The target is a bacterial carbonic anhydrase, an enzyme that interconverts carbon dioxide and bicarbonate. The site is a largely helical surface mixing charged and hydrophobic side chains.

Target sequence: MKFCTAINCMDGRVQLPVIKYLQNRFDAEYVDAITEAGANRVLAIRDDPHLVESMLEKLKISLEKHHSVGVAIVGHYDCAGNPADRDEQIKHTKETIDFIHRHYPKIEIIGLWVDENWKVNEVA

Starting nanobody, numbered sequentially along the chain: QVQLQESGGGLVQPGGSLRLSCAASGDISSIILMGWYRQAPGHQRELVAVKLSSSSPDYTESVKGRFTISRDNARKMVYLQMNSLKPEDTAVYYCNALIYVRSGGKARADDYWGQGTQVTVSS

A model of the two together, with the target as the first chain:
Amino acid sequence: MKFCTAINCMDGRVQLPVIKYLQNRFDAEYVDAITEAGANRVLAIRDDPHLVESMLEKLKISLEKHHSVGVAIVGHYDCAGNPADRDEQIKHTKETIDFIHRHYPKIEIIGLWVDENWKVNEVA
Amino acid sequence: QVQLQESGGGLVQPGGSLRLSCAASGDISSIILMGWYRQAPGHQRELVAVKLSSSSPDYTESVKGRFTISRDNARKMVYLQMNSLKPEDTAVYYCNALIYVRSGGKARADDYWGQGTQVTVSS
């Protein structure tokens, strides 16, 4: 069984598009879902230690117990938890990638942007 | 100005034991996780053991059953008890902590790393 990991917003509009993209992108049967409102902002800014700890615990399970082959950090259009524009959300996504790579330097991490047409774009 | 300081490394024969210690100091609001990483010559740094404040420890597969991580939250210490040491455990061991710091009315969690302590397992 092959797993990958989505660190994604809880927004229902982006779940299936991201899952389908990642199954293909990582040739993975399963996509572990780690969600928060504006997940890319939560790990970029890290101003809420309880949310940071909760997300890191789930990431540990995905990488260490499920042997996830890759991680995606997702931002999207019209995100209530991260109301920043596309460019700022991509900065948050890149900061989150850098943060995770300090702890897991070997894992492949990509950044995704889901646009106003709910199409997934790989942006990092 | 948070600092992490490791101690307890050294030279030990195969099958021996060592206990590593790491002390966190400075202006710390809370410690989200503490852990140990290691880096052998020619290899990337790898996770050895990690302890989040609210969950059981996790270990890399090659050390399960031999190494035990523990935390003393009151003293802001993390320990790594290493038993049944093997030559492949030879590496520089780094303490890591994700620490929540309040500064100027803003607060965020950041990673801190120690300078490393050498563990050599050799006959």

All structures and binding effects here are computed, presumably reasonable guesses rather than measurements.

## Mutant 1: positions 32 and 52

The starting nanobody, our current lead, takes lysine in place of Ile32 and isoleucine in place of Leu52. Ile32, in CDR1, rests on target Pro49 and Glu53; Leu52, in CDR2, on target Glu57 and Lys60. Predicted affinity drops sharply. No reliable binding pose emerges, and neither replacement can be singled out.

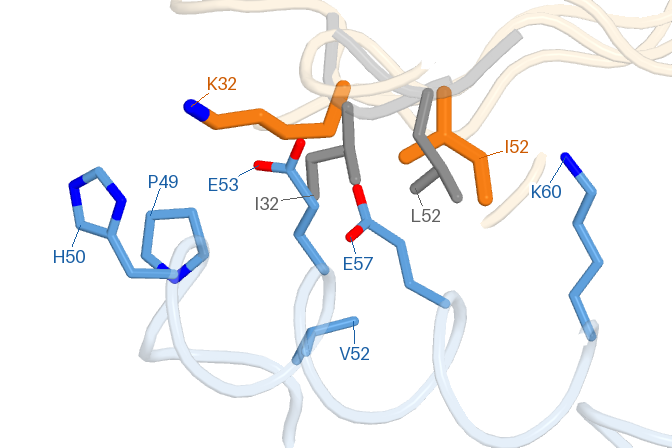
Lys32 and Ile52 near target Pro49, Glu53, Glu57 and Lys60, with old side chains gray, new ones orange and target residues blue. Only one of the repeated predictions is pictured each time, with dashes for its possible hydrogen bonds; a bond that most other predictions lack is treated as absent in the text.

## Mutant 2: position 32

Valine in place of Ile32 shortens the side chain touching target Pro49 and Glu53. This likely disfavors complex formation. The pose is uncertain, but isoleucine's extra carbon may be needed to reach the target.

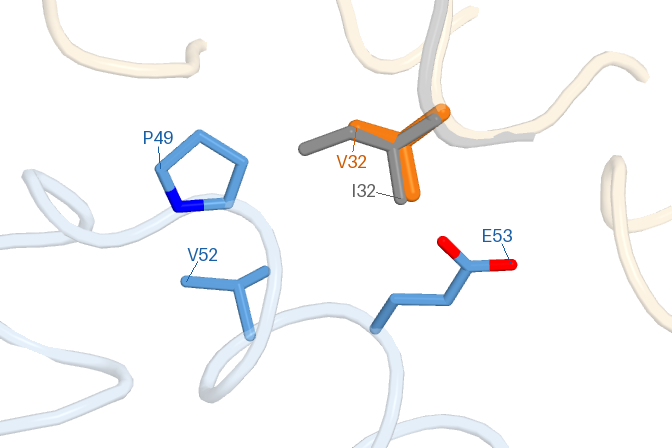
Valine in place of Ile32, with target Pro49, Val52 and Glu53.

## Mutant 3: positions 100 and 108

CDR3 takes phenylalanine in place of Tyr100, which lies against target Pro49, and proline in place of Arg108, which touches the like-charged target Arg46. One would expect weaker binding than the current lead's. Without a dependable pose, the cause stays open: a lost hydroxyl or a constrained backbone could each matter.

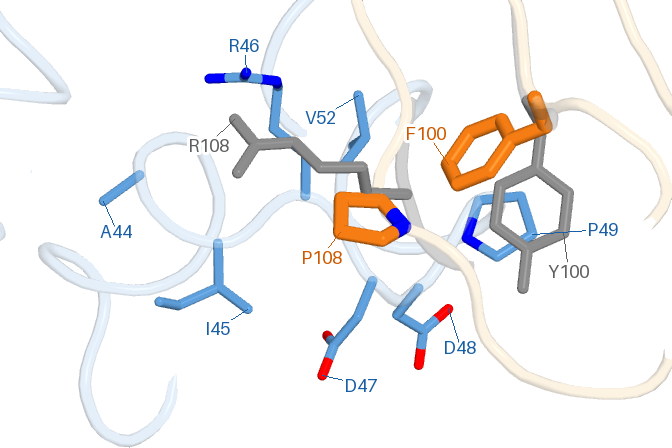
Phe100 and Pro108, with target Arg46, Asp47 and Pro49.

## Mutant 4: position 109

CDR3 takes valine in place of Ala109, whose backbone hydrogen-bonds to target Arg46. In a word, the prediction is better. Valine keeps those bonds and adds packing against target Arg46, Pro49 and Val52, probably filling a hydrophobic space that alanine leaves open. This mutant becomes the current lead.

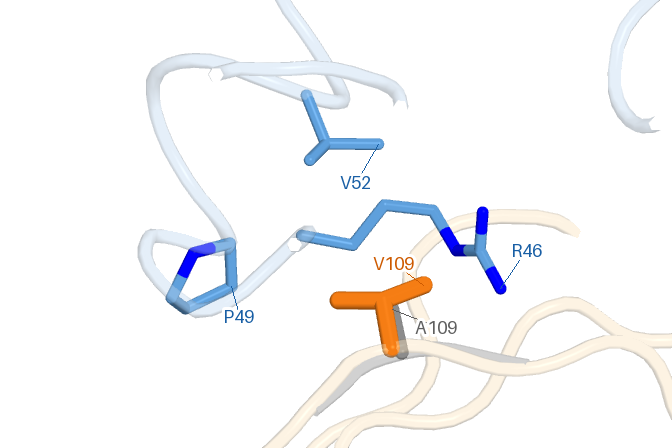
Valine in place of Ala109, with target Arg46, Pro49 and Val52.

## Mutant 5: position 56

Aspartate in place of Ser56 changes a CDR2 residue that only grazes target Lys60. The mutant roughly ties the current lead on predicted affinity. A backbone hydrogen bond to Lys60 appears, but no salt bridge, so the charge seems to add little. Serine stays.

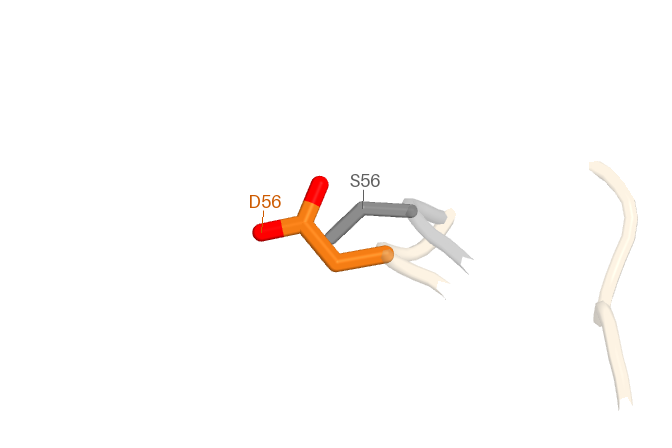
Aspartate in place of Ser56, with no target residue near enough to draw.

## Mutant 6: positions 52 and 111

This mutant has histidine in place of Leu52 and methionine in place of Asp111. Leu52 contacts target Glu57 and Lys60; Asp111, in CDR3, forms a salt bridge with target Arg102 and a hydrogen bond with His103. Modelled affinity decreases relative to the current lead.

His52 merely brushes Lys60, while Met111 touches Arg102 and His103 without polar bonds. Binder Ser56 gains a hydrogen bond, but Tyr37 and Ser54 lose theirs to target His103 and Glu53. Lost packing and lost charge pairing may both contribute.

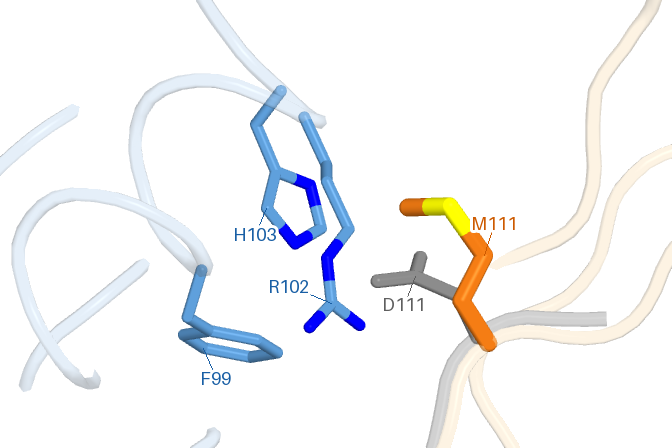
Methionine in place of Asp111, with target Phe99, Arg102 and His103.

## Mutant 7: position 54

CDR2 takes phenylalanine in place of Ser54, a hydrogen-bond partner of target Glu53 and Glu57. This likely leaves complex formation about unchanged. The ring hardly reaches Glu53, while binder Ser56 gains a backbone bond to target Lys60. Serine's bonds appear dispensable or compensated. The current lead stands.

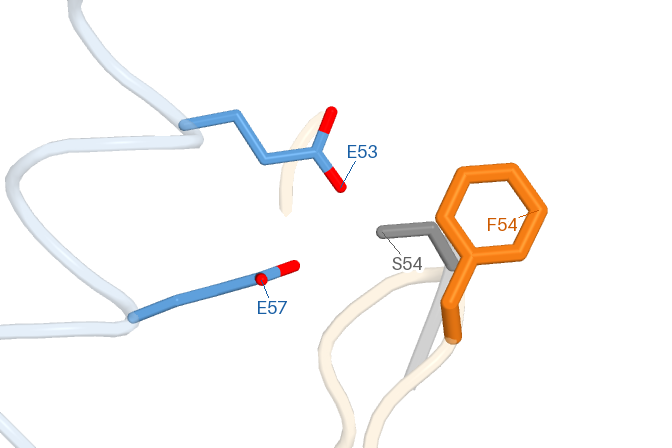
Phenylalanine in place of Ser54, with target Glu53 and Glu57.

## Mutant 8: positions 30 and 109

Here glycine in place of Ser30 accompanies alanine in place of Val109. Ser30, in CDR1, skims target Pro49; Val109 sits against target Arg46, Pro49 and Val52. One would expect looser binding than the current lead's.

Gly30 makes no lasting contact, and Ala109 keeps only its backbone bonds. New contacts from binder Ile32 to target Val52 and from Tyr100 to target Asp47 apparently fail to compensate. Mutant 4 suggests the missing valine explains at least part of the loss.

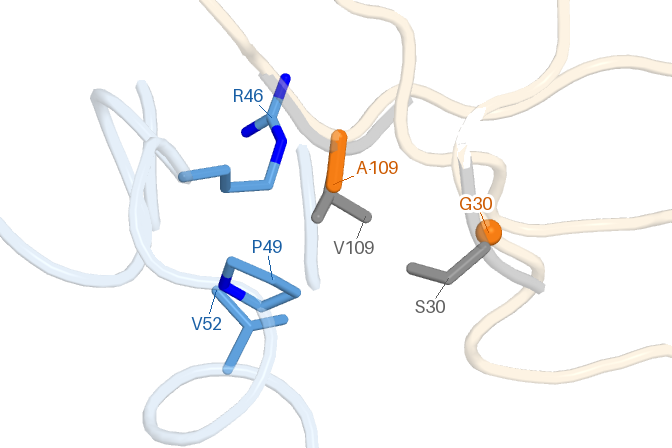
Gly30 and Ala109, with target Arg46, Pro49 and Val52.

## Mutant 9: position 52

Tyrosine in place of Leu52 puts a ring where leucine meets target Glu57 and Lys60. The forecast, in a word, is neutral. Tyrosine keeps both contacts and reaches target Leu56, but binder Ser54 loses its bond to target Glu53, perhaps cancelling the gain. Leucine stays.

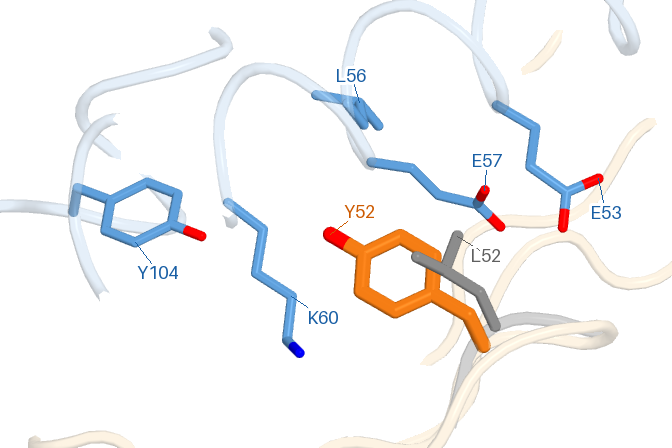
Tyrosine in place of Leu52, with target Glu53, Leu56, Glu57 and Lys60.

## Mutant 10: positions 98 and 100

CDR3 takes glutamine in place of Leu98 and methionine in place of Tyr100, which lean on target Phe99 and Pro49 respectively. The mutant loses heavily to the current lead on predicted affinity. No convincing pose results. Glutamine may be too polar for Phe99, or Pro49 may prefer a ring; the pair cannot be separated.

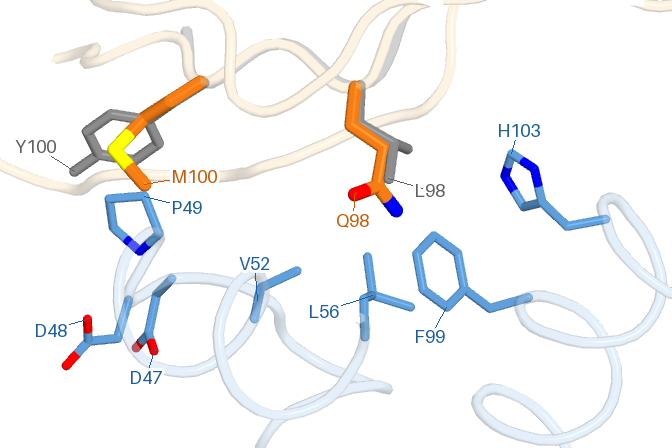
Gln98 and Met100 laid onto the earlier design's pose, with target Pro49, Phe99 and His103.

## Mutant 11: position 58

CDR2 takes serine in place of Asp58, which forms salt bridges with target Lys60 and Lys65 but lies near the negative Glu64. Computed affinity increases. Serine hydrogen-bonds to both Lys60 and Glu64, and binder Ser56 gains a backbone bond to Lys60. Relief from repulsion plausibly outweighs the exposed salt bridges. This mutant becomes the current lead.

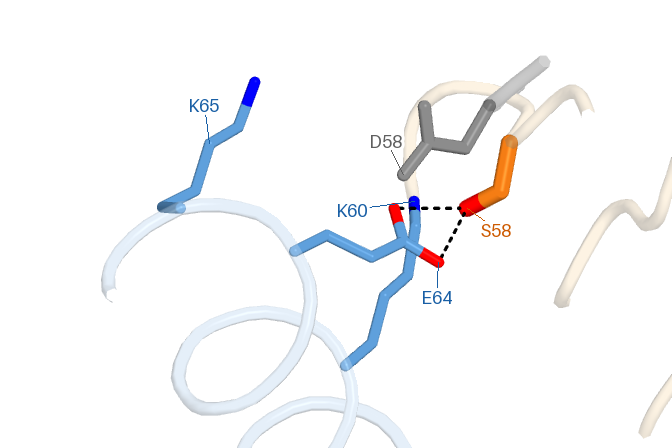
Serine in place of Asp58, with target Lys60, Glu64 and Lys65.

## Mutant 12: positions 54 and 56

This mutant has tyrosine in place of Ser54, now hydrogen-bonded to target Glu57, and glutamate in place of Ser56, whose backbone bonds to target Lys60. The pair likely favors complex formation.

Tyr54 packs against Glu57 and bonds to it through the backbone, while Glu56 keeps the Lys60 bond. Binder Ser53 and Ser55 gain hydrogen bonds to Glu57, and Ser55 also touches Lys60. The loop seems better seated, though neither replacement earns the credit alone. Both enter the current lead.

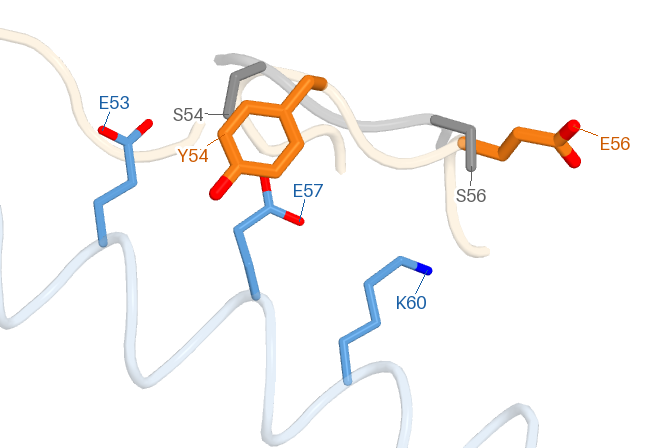
Tyr54 and Glu56, with target Glu53, Glu57 and Lys60.

## Mutant 13: positions 52 and 56

Phenylalanine in place of Leu52 comes with methionine in place of Glu56. Leu52 now contacts target Leu56, Glu57 and Lys60, and Glu56 bonds to Lys60 through its backbone. One would expect weaker binding than the current lead's.

Phe52 adds contact with target Glu53, Met56 keeps the backbone bond, and binder Tyr37 bonds to target His103. However, binder Ser53 loses its bonds to Glu53 and Glu57, and Tyr54 its bond to Glu57, suggesting a displaced loop.

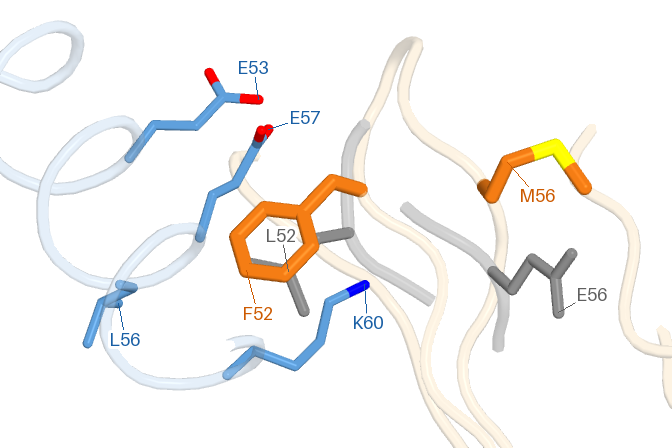
Phe52 and Met56, with target Glu53, Leu56, Glu57 and Lys60.

## Mutant 14: position 58

Aspartate in place of Ser58 changes the hydrogen-bond partner of target Lys60 and Glu64. In brief, the prediction is much worse. Aspartate presses against Glu64 without recovering its earlier salt bridges, which supports the repulsion inferred from mutant 11.

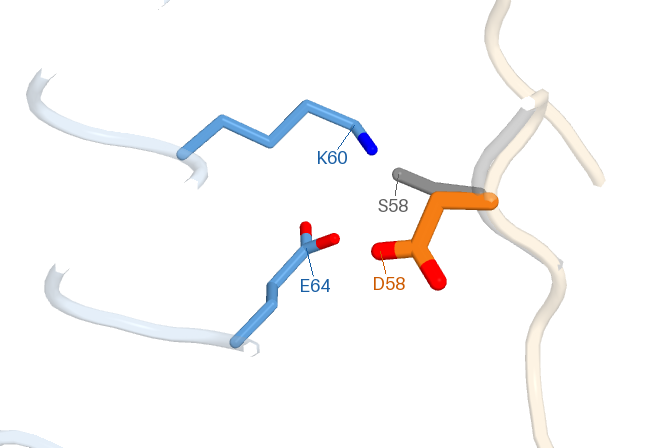
Aspartate in place of Ser58, with target Lys60 and Glu64.

## Mutant 15: positions 52 and 109

This mutant has lysine in place of Leu52, which contacts target Leu56, Glu57 and Lys60, and glutamine in place of Val109, which contacts target Arg46, Pro49 and Val52. It falls far behind the current lead on predicted affinity. No trustworthy pose appears. Polar groups may suit these packing positions poorly, but their separate effects are unknown.

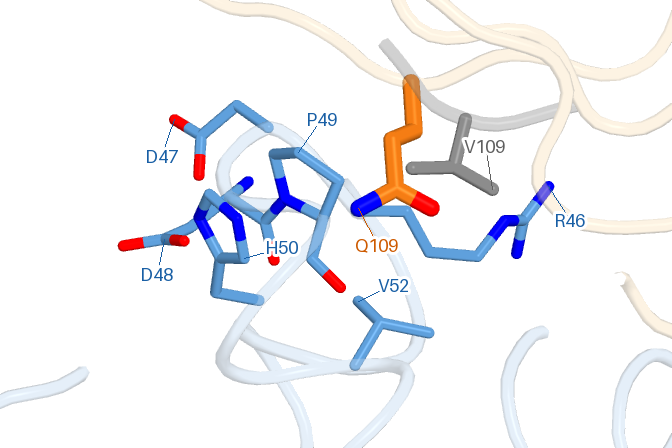
Glutamine in place of Val109, with target Arg46, Pro49 and Val52.

## The resulting design

Mutant 12 is the best overall, carrying Tyr54, Glu56, Ser58 and Val109. Its interface is confidently modelled, and it is predicted to bind far better than the start.

Final sequence: QVQLQESGGGLVQPGGSLRLSCAASGDISSIILMGWYRQAPGHQRELVAVKLSYSEPSYTESVKGRFTISRDNARKMVYLQMNSLKPEDTAVYYCNALIYVRSGGKARVDDYWGQGTQVTVSS

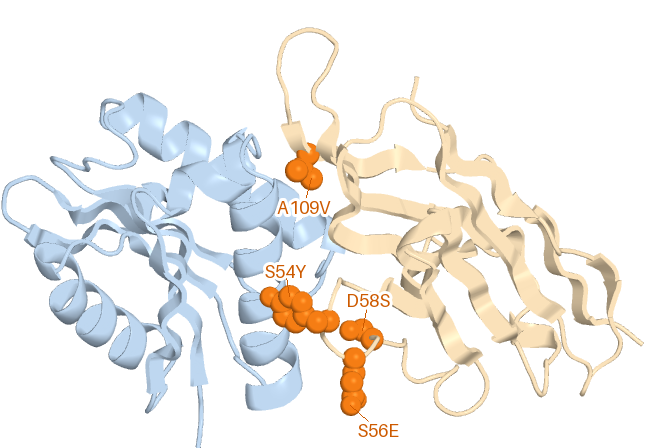
The final complex, with the target pale blue, the binder pale orange and the changed side chains as orange spheres.

## What the target wants

The predictions favor valine at binder position 109, packed against target Arg46, Pro49 and Val52 with its backbone bonds intact, and isoleucine over valine at 32. Binder Leu98 and Tyr100 cover target Phe99 and Pro49, while Asp110 and Asp111 pair with target Arg46 and Arg102, although none of these four is tested alone.

In CDR2, they favor leucine at 52, with tyrosine tolerated, and Tyr54 together with Glu56 in a loop that hydrogen-bonds to target Glu53, Glu57 and Lys60. Position 58 appears to need a small, neutral hydrogen-bonding side chain such as serine.

They argue against negative charge beside target Glu64 and against shrinking the side chains at binder positions 32 and 109. More tentatively, they disfavor polar or charged replacements at binder positions 32, 52, 98 and 109, and extra packing that costs CDR2 several hydrogen bonds.